Side-chain swaps in a minibinder against holo-[acyl-carrier-protein] synthase

The target is holo-[acyl-carrier-protein] synthase from Gemmatimonadota.

Target sequence: MAVIAIGLDVVEVARARGLLERHHDRILDRTLTPEERLYVDSLGDPAPAFAARLAAKEAVFKALQVFDGARTIGWRDIGVRRLGDGRPEAVLLGHAAAVVSRRDLTLHLSLSHSRDVAAAVAILEDAPRLGVS

Starting binder: GLSDEEIMRELRSLAKNSEYDDELAEVLATMVRNPDDPEAQAEAEARFEEIVAEHSGRAAILYQVVKQVISENSPNPERFAPVLRLFARYVQ

Predicted starting complex, target first:
């Protein structure tokens, strides 16, 4: 019914590529879930998809700041999963799952990239799927 | 070698350098929450134009992701119509 929060983030692809070139395993291990790392590492050029995941994780992180304790959510506490039709879905794990105090919320995620930038938007709504509370 | 703290600082700089993105998110939220308030709409639109004009290269990708999230997921897409019209005007 109501939009509770919107998170946006834009990540420059060239800067993300620089981090990957300098710190590859260390940066991926600290930011990506194992599933995400498998996907990103499967690509011929991982930098745009990596930048998009950073943007997605940050957009979700910002939308979740309405909850107490959300400041300590880490990069791997928010996963980005690809659905069967290719659409992204945010997966709240560990600390992120623990701080979400309401069950009548829906979190929407979109991400995309161009050659130069990656962007994501997260929308947190007070809109239960089944109308059960 | 380089400390984990230095790597995480670089990461934060990359992903969290977003006063622009935070302001834009708040503008969009204001428009969506106040659909019947013409003063709130006008103020949000003016602020949107200031932000996007300063960072015009980002507007097209942001429009794409915002349009995509609304079309694919939102149970109430009419609430977002002012946002989509505003983006479409600016990025065409």
């Amino acid at each position: 019914m109501a939009v509770i929060a919107i998170g946006l983030d834009v990540v420059e692809v060239a800067r993300a590529r620089g981090l990957l070139e300098r710190h590859h395993d260390r940066i991926l291990d600290r930011t990506l879930t194992p599933e995400e790392r498998l996907y990103v590492d499967s690509l011929g050029d991982p930098a745009p998809a990596f930048a998009a995941r950073l943007a997605a994780k940050e957009a979700v992180f910002k939308a979740l700041q309405v909850f107490d304790g959300a400041r300590t959510i880490g990069w791997r506490d928010i996963g980005v999963r690809r659905l069967g039709d290719g659409r992204p879905e945010a997966v709240l794990l560990g600390h992120a799952a623990a701080v979400v105090s309401r069950r009548d919320l829906t979190l929407h995620l979109s991400l995309s990239h161009s050659r130069d930038v990656a962007a994501a938007v997260a929308i947190l709504e007070d809109a239960p799927r089944l109308g059960v509370s | 070698g380089l400390s984990d703290e230095e790597i995480m600082r670089e990461l934060r700089s990359l992903a969290k350098n977003s006063e622009y993105d935070d302001e834009l998110a708040e503008v969009l939220a204001t428009m969506v929450r106040n659909p019947d308030d013409p003063e709130a709409q006008a103020e949000a639109e003016a602020r949107f134009e200031e932000i996007v004009a300063e960072h015009s290269g980002r507007a097209a990708i942001l429009y794409q992701v915002v349009k995509q999230v609304i079309s694919e997921n939102s149970p109430n897409p009419e609430r977002f119509a002012p946002v989509l019209r505003l983006f479409a005007r600016y990025v065409q």

All structures and binding outcomes here are computed predictions, not measurements.

1. The first variant changes the binder's valine 69 to alanine and arginine 79 to alanine. Val69 rests on the target's strand residues His108, Leu109, Ser110, Val121 and Ile123, while Arg79 hydrogen-bonds to the target's Met1 backbone. The variant ranks level with the starting design, which remains the incumbent. Ala69 only grazes the strands and Ala79 loses its contact, so neither original side chain seems essential.

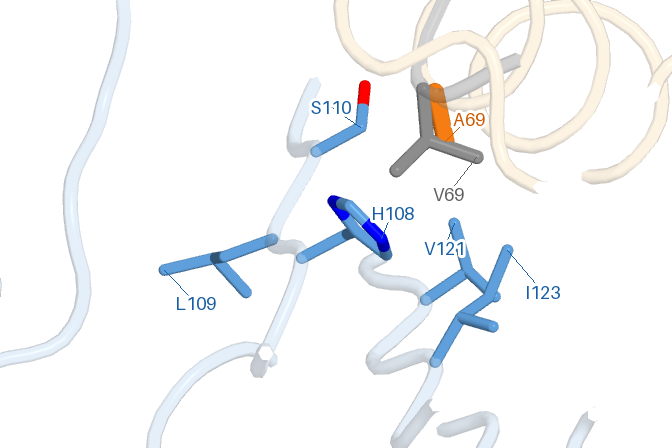
Valine 69 to alanine near the target's His108, Ser110, Val121 and Ile123, with the old side chain gray, the new one orange and target residues blue. Throughout, dashed lines are the polar contacts of just the one model drawn; the text goes by what most predictions agree on, which may be fewer bonds.

2. Three swaps fall in the binder's helix 2: leucine 24 to methionine, leucine 28 to proline and valine 32 to alanine. Leu24 touches the target's Leu8, Leu28 grazes Ile6 and Leu8, and Val32 meets Val3. This variant scores far below the incumbent. All three positions still reach the target, so the likelier problem is proline distorting the helix.

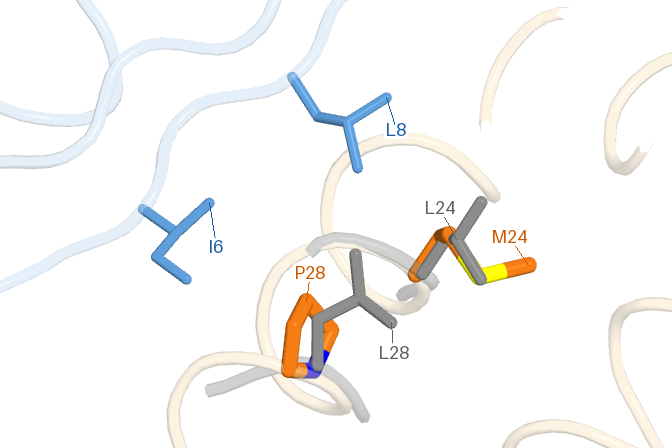
Leucine 24 to methionine and leucine 28 to proline, beside the target's Ile6 and Leu8.

3. Leucine 14 to methionine is combined with isoleucine 61 to leucine and arginine 79 to tyrosine. On the target, Leu14 contacts Val11, Arg15, Ala16 and Leu19; Ile61 contacts His113, Val117 and Ala119; and Arg79 bonds to Met1. The result ranks lower. Tyr79 keeps its bond, Met14 trades Ala16 for Leu54, and Leu61 loses His113. Binder Lys16 and Gln64 also lose polar contacts, suggesting a small shift in fit.

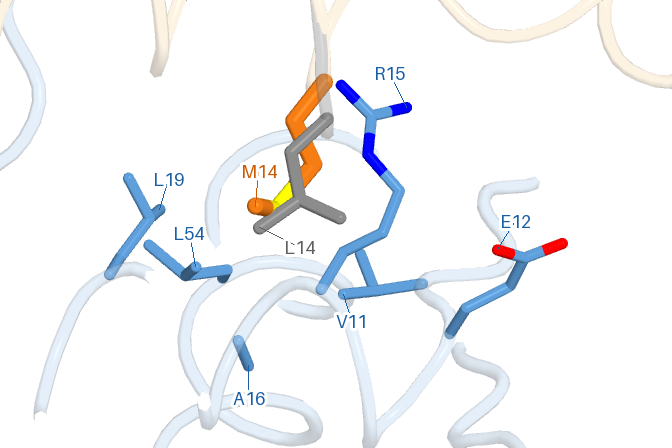
Leucine 14 to methionine among the target's Val11, Arg15, Ala16, Leu19 and Leu54.

4. Next come leucine 14 to phenylalanine, leucine 28 to asparagine and arginine 79 to leucine, replacing residues that lie by the target's Arg15 and Leu19, Ile6 and Leu8, and Met1, respectively. The variant is a far poorer predicted binder. No reliable bound arrangement emerges, so contacts cannot explain the loss. Polar asparagine may undermine helix 2, or phenylalanine may crowd its site.

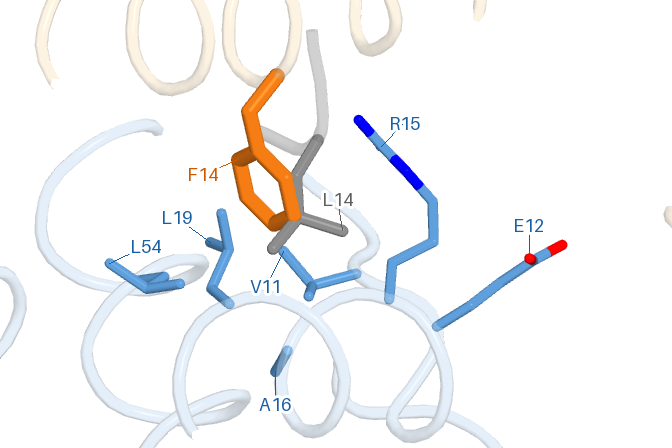
Leucine 14 to phenylalanine, with the target's Val11, Arg15, Ala16 and Leu19.

5. This variant carries serine 13 to tyrosine and valine 65 to serine. Ser13 hydrogen-bonds to the target's Arg15. Val65 sits against the target's Leu111, Ser112, Ala119 and Val121, its backbone bonded to Ser110. The pair underperforms in silico. Tyr13 leans on Arg15 without the bond, and Ser65 gains hydrogen bonds but retains only Val121 as a packing partner. Those bonds may not repay the lost nonpolar burial.

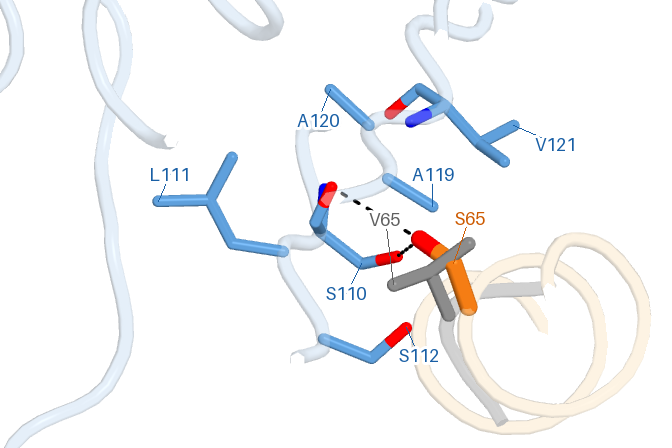
Valine 65 to serine against the target's Ser110, Leu111, Ser112, Ala119 and Val121.

6. The swaps are leucine 2 to glutamine, arginine 33 to lysine and proline 75 to alanine. Leu2 has no lasting partner, Arg33 bonds to the target's Ile4 backbone, and Pro75 touches its Glu125. The ranking is essentially unchanged. Lys33 preserves the bond, Gln2 adds a backbone bond to the target's Arg26, and Ala75 leaves Glu125. These peripheral positions appear tolerant.

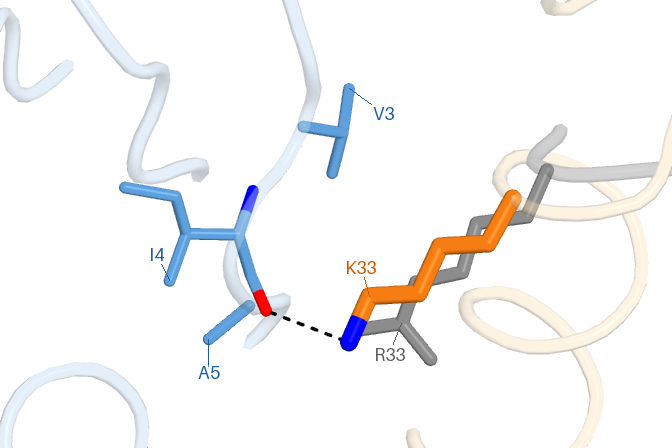
Arginine 33 to lysine beside the target's Val3, Ile4 and Ala5.

7. Lysine 16 to leucine accompanies valine 69 to serine and phenylalanine 80 to leucine. Lys16 forms a salt bridge with the target's Glu58, Val69 covers the strands around Val121, and Phe80 meets Val3 and Ile123. The variant ranks much lower. Leu16 and Leu80 lose steady contact, and Ser69 only skims the surface. Since alanine was tolerated at 69, reduced size there is an unlikely sole cause; polarity or the combined losses may matter more.

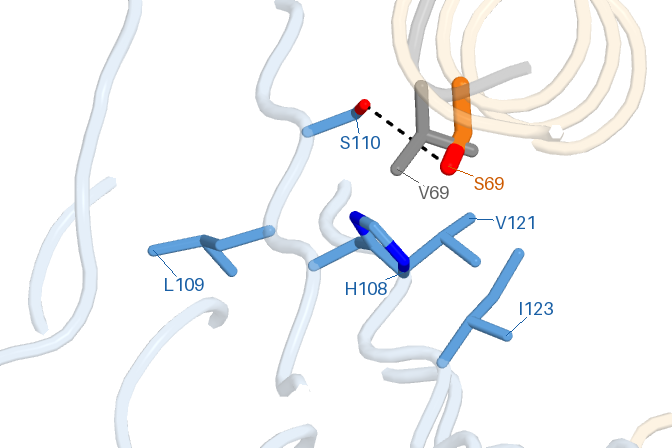
Valine 69 to serine near the target's His108, Ser110, Val121 and Ile123.

8. Valine 65 to leucine is paired with asparagine 73 to histidine. Val65 lies by the target's Ala119 and Val121, and Asn73 touches His108. The pair scores below the incumbent. His73 keeps its partner, while Leu65 additionally reaches Ala120 but loses the backbone bond to Ser110. Binder Ile61 slips off the target's His113 and Val117, as though the longer side chain displaced helix 4.

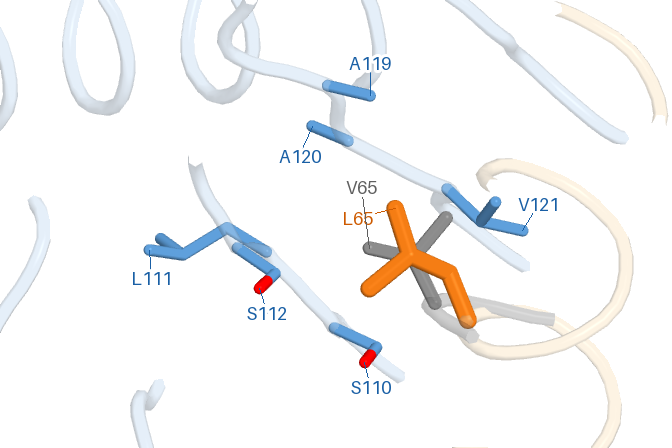
Valine 65 to leucine against the target's Ser110, Ala119, Ala120 and Val121.

9. Helix 4 receives glutamine 64 to phenylalanine and valine 69 to threonine. Gln64 hydrogen-bonds to the target's Ser112, and Val69 spans His108 to Ser110, Val121 and Ile123. This is a poorer predicted binder. Phe64 touches Ser112 without bonding. Thr69 bonds to Ser110 but leaves Leu109 and Val121, and binder Val65 loses its own Ser110 bond. The rearranged bonding may fit less well.

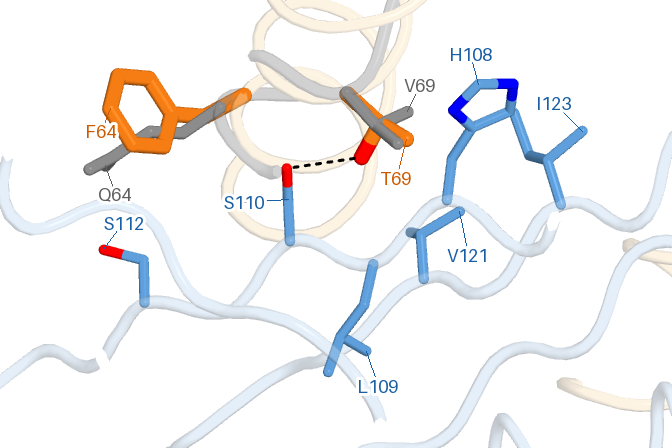
Valine 69 to threonine and glutamine 64 to phenylalanine, with the target's His108, Ser110, Ser112 and Ile123.

10. Three side chains shorten: glutamate 10 to aspartate, leucine 14 to alanine and lysine 16 to alanine. On the target, Glu10 touches Leu19 and pairs with Arg22, Leu14 lies between Val11 and Leu19, and Lys16 pairs with Glu58. The variant scores on a par with the incumbent. Asp10 keeps its salt bridge and bonds to His23, Ala14 retains Arg15 and Leu19, and Ala16 loses Glu58. A new bond from binder Asn17 to the target's Lys62 may compensate.

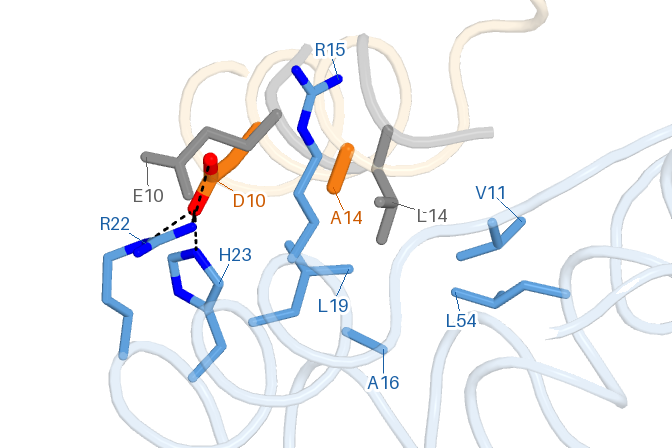
Leucine 14 to alanine and glutamate 10 to aspartate, near the target's Arg15, Leu19, Arg22 and His23.

11. Lysine 16 to alanine returns, with alanine 29 to glutamine. The original residues contact the target's Glu58 and Ile6, respectively. Again the rank holds steady. Gln29 extends to Ala5 and bonds to the Ile6 backbone, while Ala16 only brushes Glu58. The salt bridge looks dispensable, perhaps because water competes for such charges.

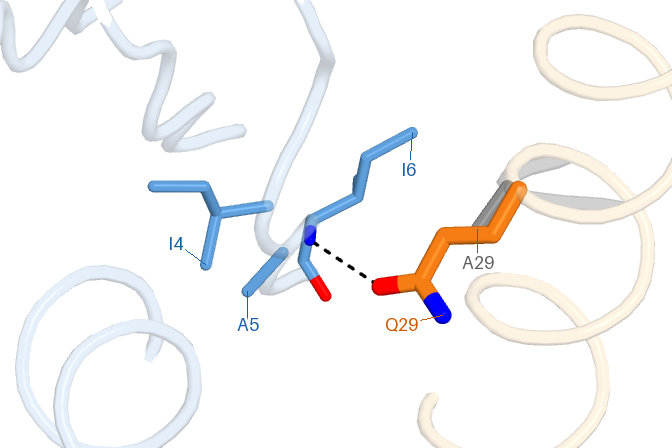
Alanine 29 to glutamine along the target's Ile4, Ala5 and Ile6.

12. This variant combines isoleucine 7 to asparagine, aspartate 22 to tryptophan and leucine 62 to phenylalanine. On the target, Ile7 rests against His23 and Arg26, Asp22 pairs with Lys62, and Leu62 touches Val10. It underperforms the incumbent in silico. Asn7 bonds to His23, but Trp22 finds no partner. Phe62 spreads over Leu8 to Val10, possibly crowding binder Asp21, which loses its bond to the Val10 backbone.

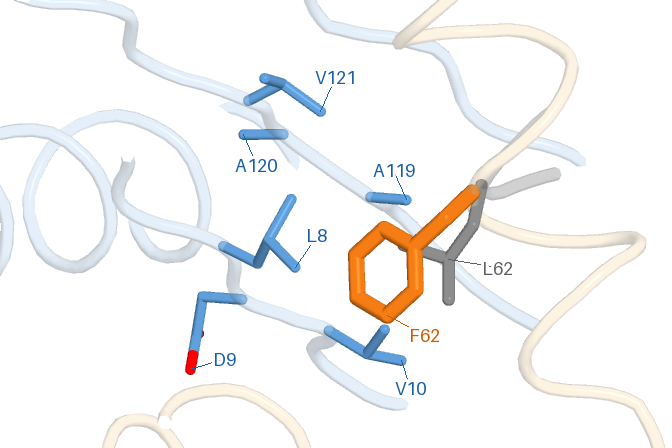
Leucine 62 to phenylalanine beside the target's Leu8, Asp9 and Val10.

13. Valine 65 to phenylalanine comes with glutamine 68 to isoleucine. Val65 occupies the target's patch around Ala119 and Val121, and Gln68 grazes Ser110 and Leu111. The variant scores well below the incumbent. Ile68 remains marginal, and Phe65 keeps the packing partners but loses the Ser110 backbone bond. The ring is probably too bulky for a close approach.

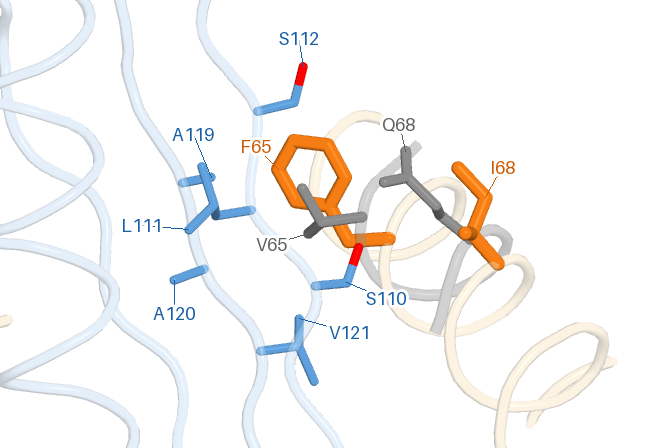
Valine 65 to phenylalanine and glutamine 68 to isoleucine, with the target's Ser110, Leu111, Ala119 and Val121.

14. Leucine 28 to proline is now joined by glutamate 72 to glutamine. Leu28 lightly contacts the target's Ile6 and Leu8, and Glu72 lies against Arg87. The pair ranks far lower. Gln72 stays on Arg87 and Pro28 touches Ile6, but binder Leu24 and Ala29 lose their target contacts. As in variant 2, a disrupted helix 2 is the plausible cause.

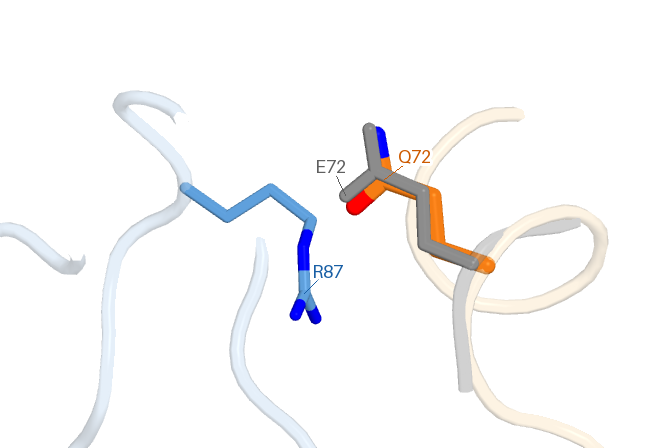
Glutamate 72 to glutamine beside the target's Arg87.

15. The next swaps are isoleucine 7 to leucine, lysine 16 to glycine and phenylalanine 80 to tryptophan. On the target, Ile7 touches His23 and Arg26, Lys16 pairs with Glu58, and Phe80 meets Val3 and Ile123. The variant outperforms the incumbent in silico and replaces it, carrying all three swaps forward. Leu7 adds Ile27, Gly16 makes a backbone bond to Asp9, and Trp80 trades Val3 for Ile6. Better nonpolar packing and a more pliable loop may both help, though no swap is isolated.

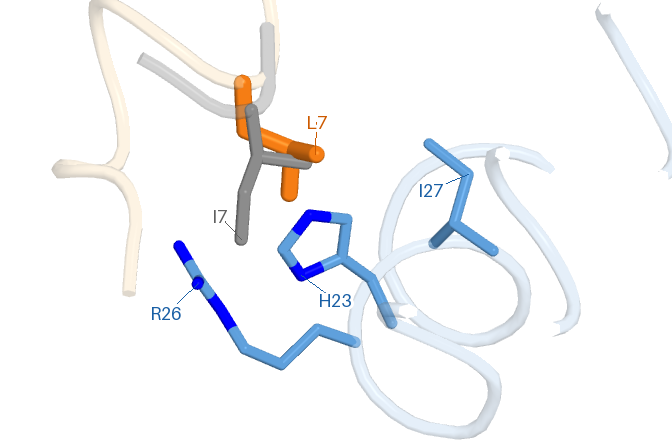
Isoleucine 7 to leucine against the target's His23, Arg26 and Ile27.

16. The new incumbent receives methionine 8 to tyrosine, aspartate 21 to isoleucine and valine 65 to methionine. On the target, Met8 grazes Arg30 and Trp75, Asp21 bonds to the Val10 backbone near the like-charged Asp9, and Val65 contacts Ser110 to Ser112 and Ala119 to Val121. The result is a much poorer predicted binder. Tyr8 scarcely engages, Met65 loses Ala120, and both Ile21 and Gly16 lack the earlier hydrogen bonds. Removing the charge repulsion apparently cannot offset these losses.

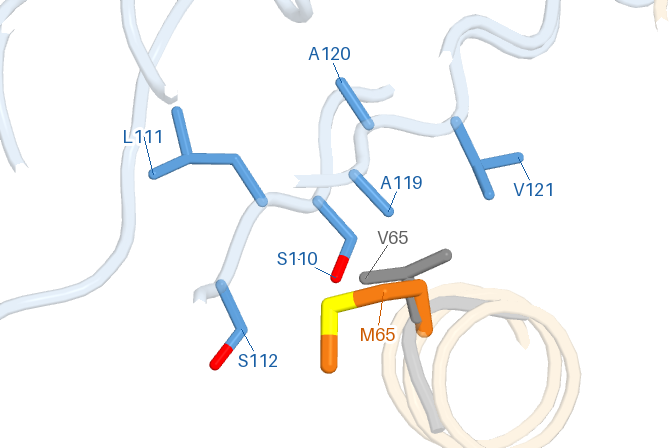
Valine 65 to methionine against the target's Ser110, Leu111, Ala119, Ala120 and Val121.

17. Leucine 11 to valine is tried with leucine 24 to tryptophan and alanine 25 to valine. Leu11 nestles among the target's Ile27, Thr31, Leu54 and Trp75; Leu24 touches its Leu8, and Ala25 its Ile6 and Leu8. This variant ranks lower. Those contacts persist, but binder Asp22 loses its salt bridge and Ala29 leaves Ile6. Added bulk may lift helix 2, or valine may underfill the pocket.

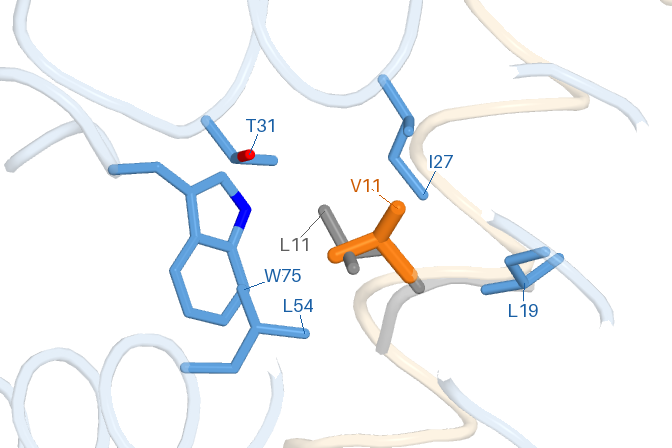
Leucine 11 to valine among the target's Ile27, Thr31, Leu54 and Trp75.

18. Methionine 8 to glutamate is paired with alanine 29 to leucine. Met8 skims the target's Arg30 and Trp75, and Ala29 touches Ile6. The variant scores above the incumbent and succeeds it with both swaps. Glu8 takes over the Arg30 salt bridge from binder Asp4 and hydrogen-bonds to Trp75, while Leu29 covers Val3, Ala5 and Ile6. Each suits its surroundings chemically, and either could account for the gain.

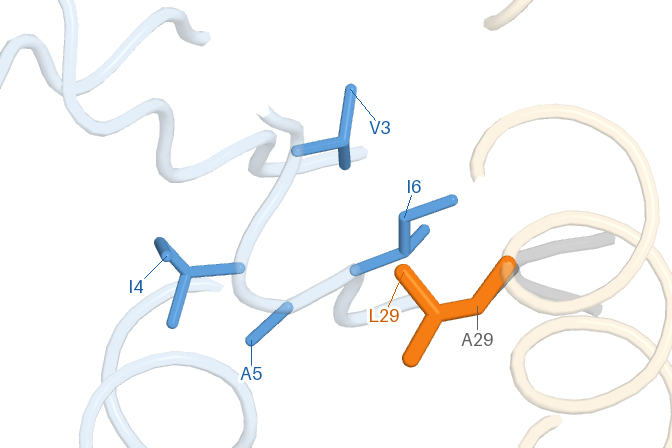
Alanine 29 to leucine along the target's Val3, Ala5 and Ile6.

19. Asparagine 73 to histidine recurs, with arginine 89 to lysine. Asn73 touches the target's His108, and Arg89 has no regular partner. The variant ranks alongside the incumbent, which stays. His73 keeps the contact and Lys89 gains none. This tolerance points to Leu65 as the likelier liability in variant 8, although the background differs.

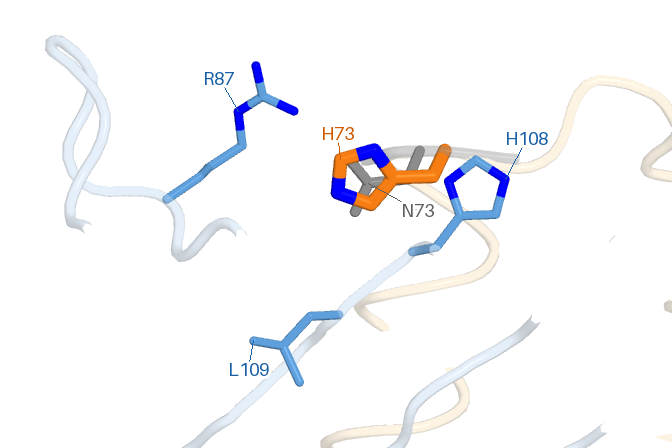
Asparagine 73 to histidine near the target's Arg87, His108 and Leu109.

The best design is variant 18, carrying Leu7, Glu8, Gly16, Leu29 and Trp80. It ranks far higher than the start, with a confidently predicted interface.

Final binder: GLSDEELERELRSLAGNSEYDDELAEVLLTMVRNPDDPEAQAEAEARFEEIVAEHSGRAAILYQVVKQVISENSPNPERWAPVLRLFARYVQ

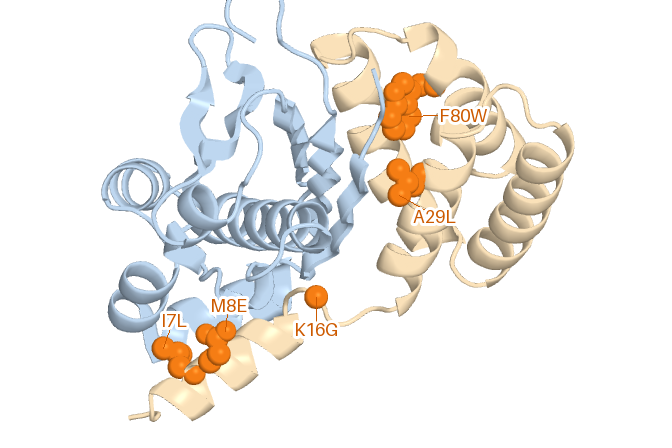
The final complex, with the target pale blue, the binder pale orange and side chains that differ from the start as orange spheres.

The predictions favor a binder that grips both the target's helices and its strands, though most evidence comes from combined swaps. On the helical side, they favor leucines at binder positions 7 and 11, around the target's Ile27, Leu54 and Trp75, and acidic residues at 4, 8 and 10, facing its Arg26, Arg30 and Arg22. Glycine at 16 can offer a backbone bond in place of a salt bridge.

On the strands, the favored residues are leucine at 29 and tryptophan at 80 over the target's Ile6, and a compact valine at 65 against its Ala119 and Val121. Every variant replacing Val65 ranks lower, whether the substitute is larger or polar. Binder position 69 accepts valine or alanine, and the polar bonds of binder Asp21 and Asp22 appear worth keeping. The predictions argue against hydroxyl side chains at 69, extra bulk at 24, 25 and 62, and proline or asparagine at 28, where leucine probably supports the binder's own fold.